The starting design was a 66-residue minibinder whose two helices lay along a largely hydrophobic helical stretch near the N-terminus of its target, a sequence from the homeobox protein cut-like 1 of Pancrustacea.

Target sequence: MDVQTLNNMDSVFKKEEVPLFIAQFWQQRAALAEREVDSLKEQLAATVKRAQLADEADGGSDSQRRSATERQLASKDNEICQLVEDVQRLQSQLSELENQSVCQRAKLEEELSQKSSIIQRLEAIIEQQKDYEELKKEFS

Starting binder: SRKRMEELEAEFNAAHAEMRRLMKIFKKDAASGDPEDIAEAERLAPKLTPIHARMMDIKMEFAGLL

Predicted structure:
């Protein structure tokens, strides 16, 4: 009874890998965010290139405004790159920490499950041996 | 003690039921393309971790009483 209850608890953890699903969800969210940042970086670069080409076509007549715009856009591009790198680093750290926690718990669960299985087998062998001995007494 | 083991089993089953309820909602919201559903999944994720940890703690205490 009590060993069976423990085995039932163990099976819940084996069927429901909650920490793994949560880790996968956050990893997917980070990957999507990284793609969005990459798209914004491409759009920013294209905007800068169009602004430079427009300035060349106009003969550079308002160079002070264009220089300030170019510096602002370059600064924003650097900020985006740094944020992308930070997101990637933090996601890798979170994924590693989650994997370590999941692995440690899975190892302990496996040890408990193995011990429970051994006990269950030994109990079955003992019961079978009692039945065999009882049958031998009947036929003696 | 037998009473403590019965209490632990009841607590485990209650936590498991709540986990299954939230996991069903979480999986549905996480698979949705709707930003509001994704935001709900992001709010649910930190609620699931403590329930899972509590279930593990209950199991370990139960095993220690055998």
């Amino acid at each position: 009874m009590d060993v069976q209850t423990l085995n039932n608890m163990d099976s819940v953890f084996k069927k429901e890998e909650v920490p793994l699903f949560i880790a996968q969800f956050w990893q997917q969210r980070a990957a999507l965010a990284e793609r969005e940042v990459d798209s914004l970086k491409e759009q920013l670069a294209a905007t800068v290139k169009r602004a430079q080409l427009a300035d060349e076509a106009d003969g550079g007549s308002d160079s002070q405004r264009r220089s300030a715009t170019e510096r602002q856009l370059a600064s924003k591009d650097n900020e985006i790159c740094q944020l992308v790198e930070d997101v990637q680093r933090l996601q890798s750290q979170l994924s590693e920490l989650e994997n370590q926690s999941v692995c440690q718990r899975a190892k302990l669960e496996e040890e408990l499950s193995q011990k429970s299985s051994i006990i269950q087998r030994l109990e079955a062998i003992i019961e079978q041996q009692k039945d065999y001995e009882e049958l031998k007494k009947e036929f003696s | 003690s037998r009473k403590r083991m019965e209490e632990l089993e009841a607590e485990f089953n209650a936590a498991h039921a709540e986990m299954r309820r939230l996991m069903k909602i979480f999986k549905k919201d996480a698979a949705s393309g709707d930003p509001e559903d994704i935001a709900e999944a992001e709010r649910l994720a930190p609620k699931l971790t403590p329930i899972h940890a509590r279930m593990m703690d209950i199991k370990m205490e139960f095993a220690g009483l055998l």

All structures and outcomes here were predicted by a model, not measured, and real binding may differ.

At one end of the interface, binder F62 covered target D2, T5, L6 and M9, and binder K59 formed a salt bridge with target D10. In the middle, binder F12, H52, M55 and M56 surrounded target F13. At the other end, binder F26 rested against target I22 and F25, while binder E42 paired with target R29. Each variant below carried substitutions in the binder and was compared with the reference, the best design up to that point.

M19Q, in the first helix, left computed binding about the same. Glutamine touched target V18 as methionine had, although binder H52 lost its contact with that valine. A polar side chain of similar length seemed tolerable, but it was not kept.

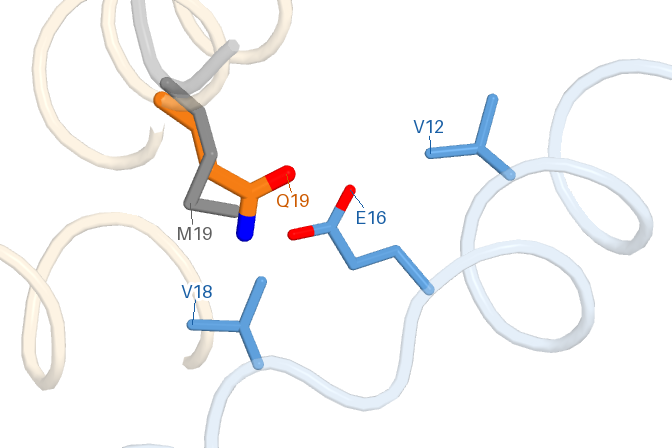
M19Q beside target V12, E16 and V18, with the old side chain in gray, the new one in orange and target residues in blue. The close-ups each come from a single predicted structure, whose polar contacts are dashed; the discussion ignores those that don't recur across predictions.

M23W also ranked level with the reference. Tryptophan retained methionine's contacts with target V18 and F21 and reached I22 as well. The extra hydrophobic contact brought no clear benefit, so methionine stayed.

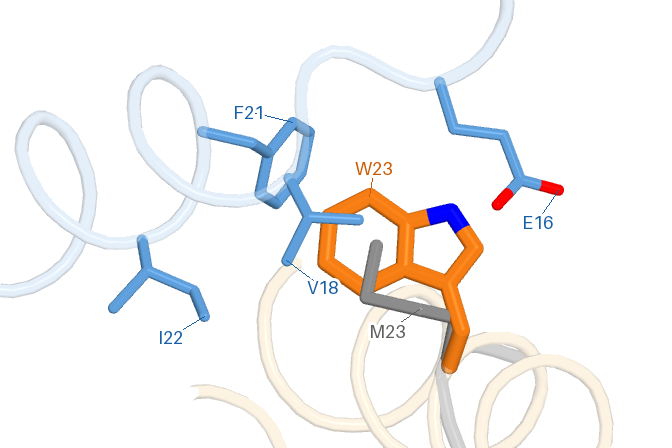
M23W with target V18, F21 and I22, the old binder overlaid on the new pose.

F26Y/E42R/L48Y was strongly disfavored by the calculation, which could no longer place the binder reliably. Binder F26 and L48 had both touched target I22, and tyrosines would bring hydroxyl groups to that greasy patch. Arginine at 42 would face target R29 with a like charge. Either change could plausibly have hurt.

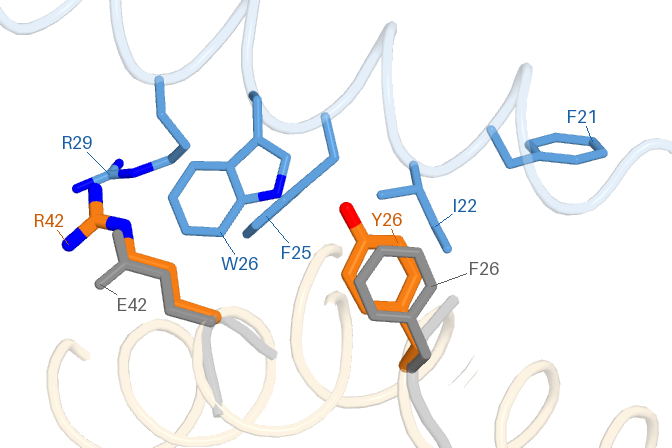
F26Y and E42R overlaid on the earlier pose, near target I22, F25, W26 and R29.

With F26I/A41L/H52F, computed binding fell sharply and the binding position became uncertain. The substitutions removed a ring and added bulk beside target F25, and took away the polar character of the histidine lying against target F13, V18 and P19. Their individual effects could not be separated.

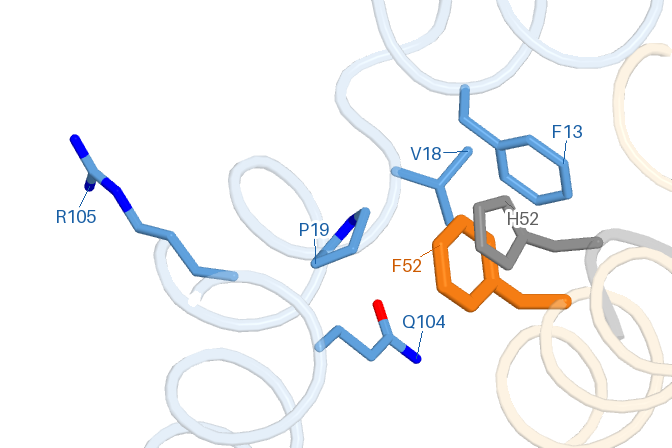
H52F among target F13, V18, P19, Q104 and R105.

F26M/A30K/L48W ranked far worse, again without a dependable model of the complex. The original residues had covered target I22 and F25. A flexible methionine, a charged lysine and a bulky tryptophan may together have fitted that nonpolar surface poorly.

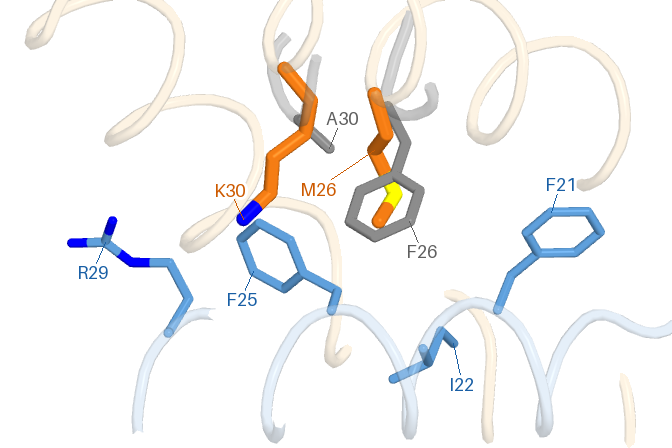
F26M and A30K placed on the earlier pose, with target F21, I22 and F25.

H52K alone was predicted to weaken binding greatly. Histidine had nestled against target F13, V18 and P19, whereas no trustworthy arrangement emerged for lysine. A long, positively charged side chain may have been a poor match for that site.

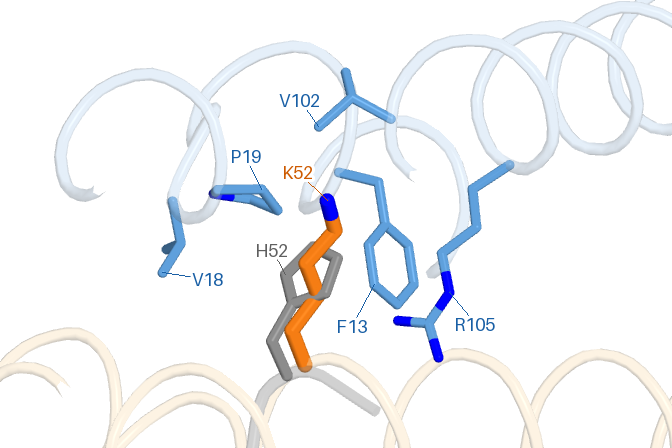
H52K superimposed on the earlier pose, near target F13, V18, P19 and R105.

H52D, at the same position, made little difference to computed binding. Aspartate kept the contacts with target F13, V18 and P19, so the site apparently required neither a ring nor a neutral residue. Lysine's problem was more likely its length or the sign of its charge, perhaps because target R105 lay nearby. The reference kept histidine.

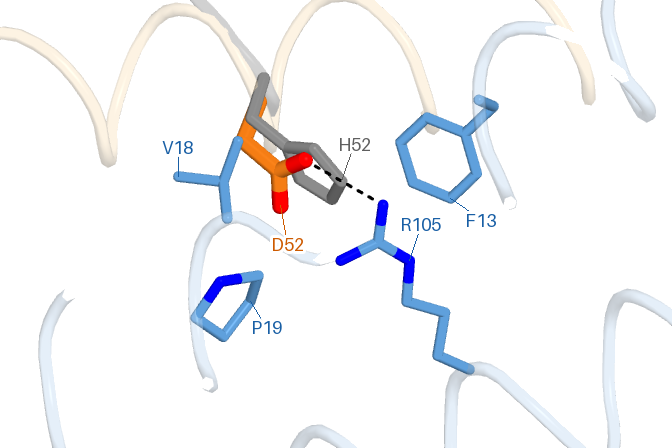
H52D with target F13, V18, P19 and R105.

The calculation heavily disfavored L48Y/M55W/A63N and gave it no reliable placement. These second-helix positions had touched target I22, F13 and L6, respectively. Each replacement was larger, so crowding was a possible cause, though no one substitution could be blamed.

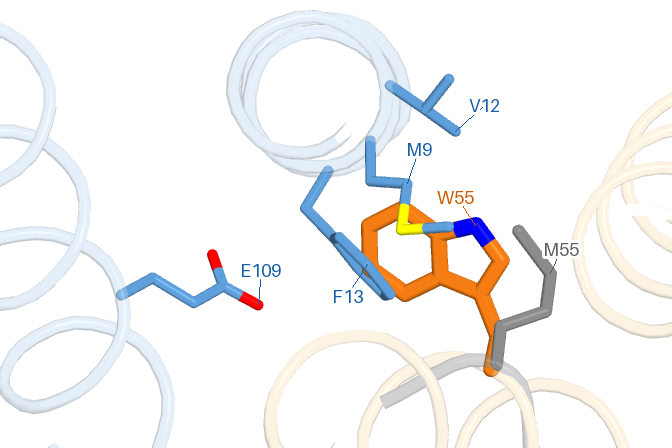
M55W laid over the earlier pose, beside target M9, V12 and F13.

P46I was predicted to strengthen binding. Proline had made no consistent contact with the target, while isoleucine reached target W26 and also Q93, in a helical segment much farther along the chain. The branched hydrophobic side chain probably filled space beside the tryptophan ring. Removing proline, which lacks a backbone amide hydrogen, may also have steadied the binder's second helix. This variant became the reference.

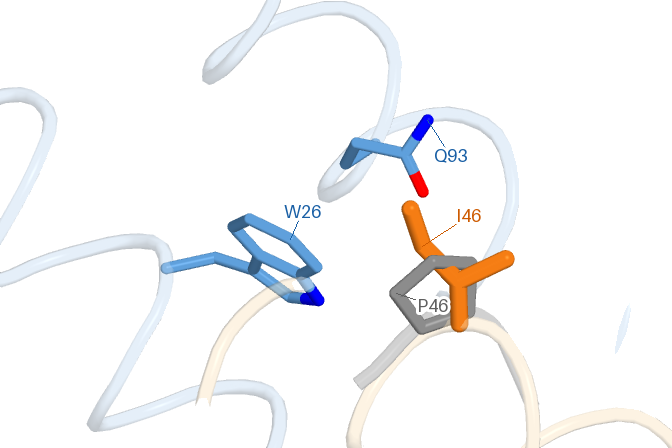
P46I with target W26 and Q93, the old binder overlaid on the new pose.

Added to that background, R2N ranked about the same and was set aside. Binder R2 had formed a salt bridge with target D2, and asparagine made no lasting contact. This ion pair between the two chain ends apparently contributed little.

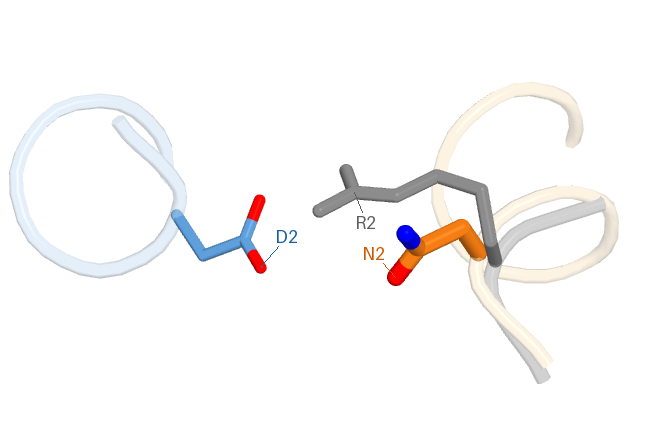
Binder substitution R2N near target D2.

Computed binding went down steeply with F12D/A45I/L66V, and the binder shifted on the target. Binder F12 had lain against target M9, V12 and F13, but aspartate held none of them. Valine at 66 likewise lost leucine's contacts with target D2 and L6. Isoleucine at 45 kept target W26 and added I22 and F25, yet this did not rescue the variant. Trading an interface ring for a charge was a likely cost, although it was not tested alone.

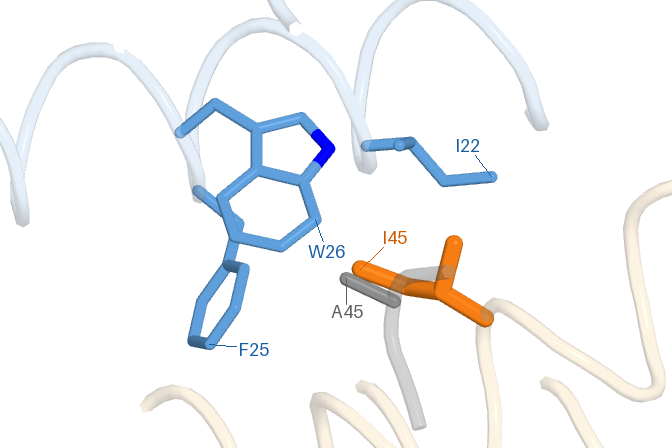
A45I facing target I22, F25 and W26.

A30Y was neither favored nor disfavored by the calculation. Tyrosine maintained alanine's contact with target F25 and added a hydrogen bond to target Q28, while binder A45 also came to touch F25. There was evidently room for a ring, but a hydrogen bond at the rim may merely have replaced one with water. Alanine was retained.

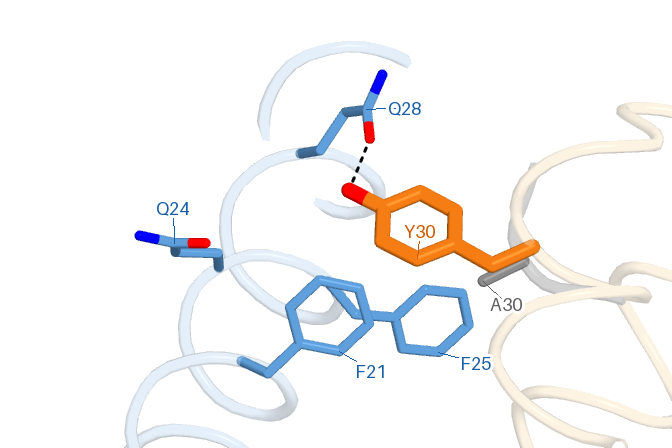
A30Y alongside target F21, Q24, F25 and Q28.

F26M/K27M/L48Y ranked much worse. In the reference, binder F26 spanned target F21, I22 and F25, whereas methionine reached only I22. Position 27 still touched target F21, and tyrosine at 48 added target V18. Elsewhere, binder H16 lost its hydrogen bond to target E16, and binder H52 lost both its contact with target P19 and a hydrogen bond to target Q104. Reduced aromatic packing and a disturbed center could both have contributed.

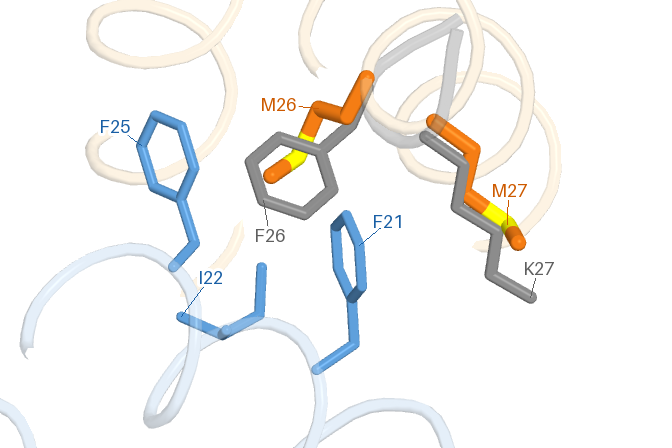
F26M and K27M against target F21, I22 and F25.

E42A lowered computed binding. Alanine still touched target F25 and W26, but the salt bridges that glutamate made to target R29 and R89 in the reference were gone. Binder I46 also lost target Q93, and binder H52 its hydrogen bond to target Q104. This single substitution suggested that the carboxylate helped hold the binder against both target segments.

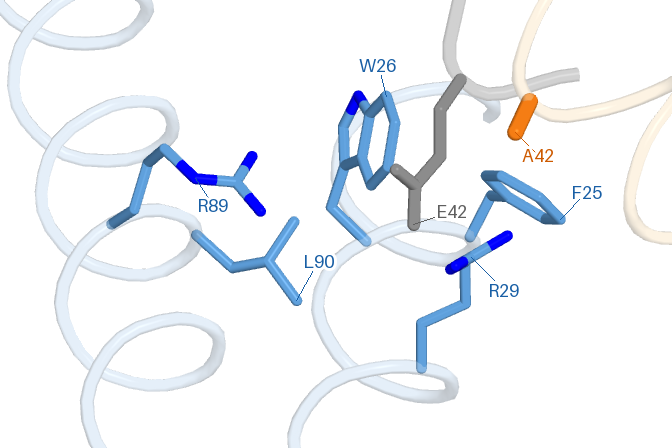
E42A with target F25, W26, R29 and R89.

A large drop in binding was predicted for A30V/M56R/F62L, whose position on the target was unresolved. In the reference, binder A30 had met target F25, binder M56 had sat among target F13, Q104 and L108, and binder F62 had covered target D2, T5, L6 and M9. A partly buried charge at 56 or reduced coverage at 62 might explain the result, and valine could have played a part too.

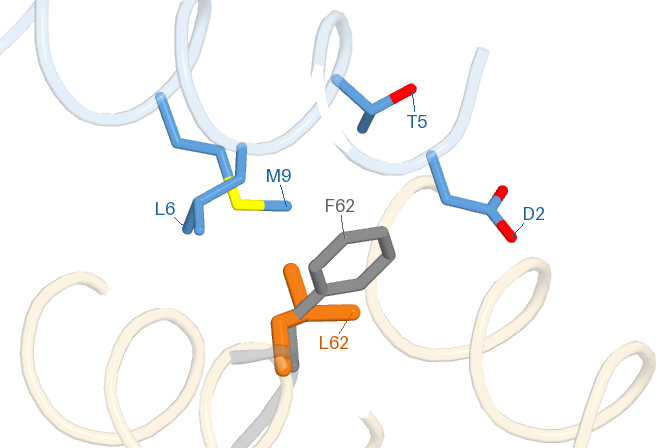
F62L set on the earlier pose, with target D2, T5, L6 and M9.

M5K/K27G/K59R ranked better and became the reference. Lysine at 5 turned a simple contact with target D2 into a salt bridge, while binder R2 gave up its own bridge to that residue. Arginine at 59 preserved lysine's salt bridges to target D10 and E111 and still lay along target L6, M9 and F13. Glycine at 27 lost target F21, binder H52 lost its hydrogen bond to target Q104, and binder M56 no longer reached target L108. Better-placed positive charges may have outweighed these losses, but the contacts did not clearly explain the gain.

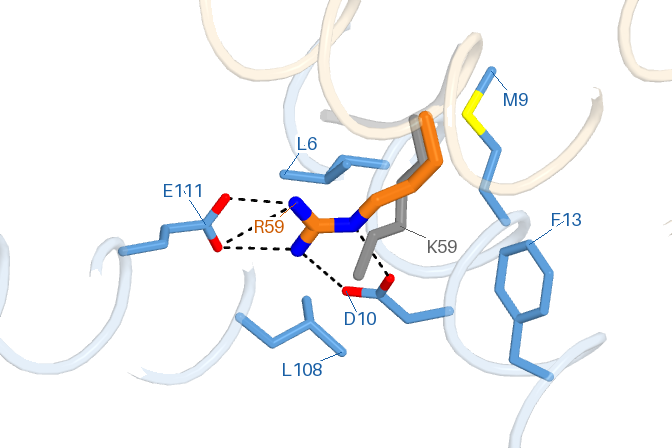
K59R among target L6, M9, D10, F13 and E111.

The best design overall was M5K/K27G/P46I/K59R. It ranked far better than the start, and its interface was predicted with confidence.

Final binder: SRKRKEELEAEFNAAHAEMRRLMKIFGKDAASGDPEDIAEAERLAIKLTPIHARMMDIRMEFAGLL

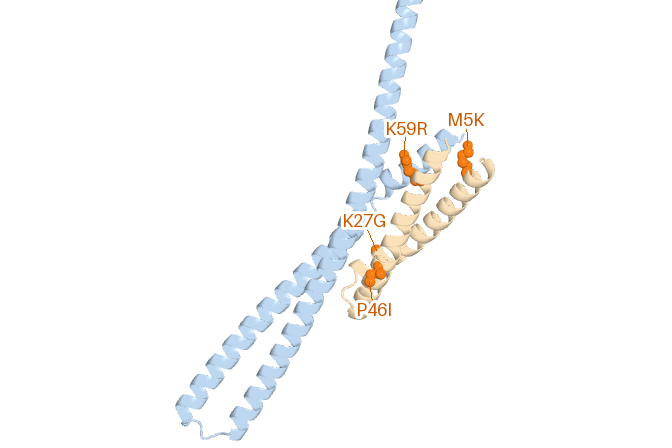
The whole final complex, with the target in pale blue, the binder in pale orange and side chains that differ from the start as orange spheres.

For this target, the predictions favored a hydrophobic binder face with matching charges at its ends. Binder F12, F26 and F62 covered the target's nonpolar strip from L6 to F25, supported by L48, M55 and M56. Isoleucine at 46, the only substitution to improve the ranking on its own, extended that face to target W26 and Q93. An acidic side chain at binder position 42 suited target R29 and R89. At the opposite end, the best design had basic side chains at 5 and 59, facing target D2 and target D10 and E111, respectively.

The clearest things to avoid were lysine at binder position 52, where histidine and aspartate both served, and removal of the carboxylate at 42. Every variant that replaced one of those phenylalanines or put an aromatic ring at 48 also ranked far worse, though always alongside other substitutions. Larger rings at 23 and 30 added contacts without raising computed binding, so extra contact alone was not enough to be favored.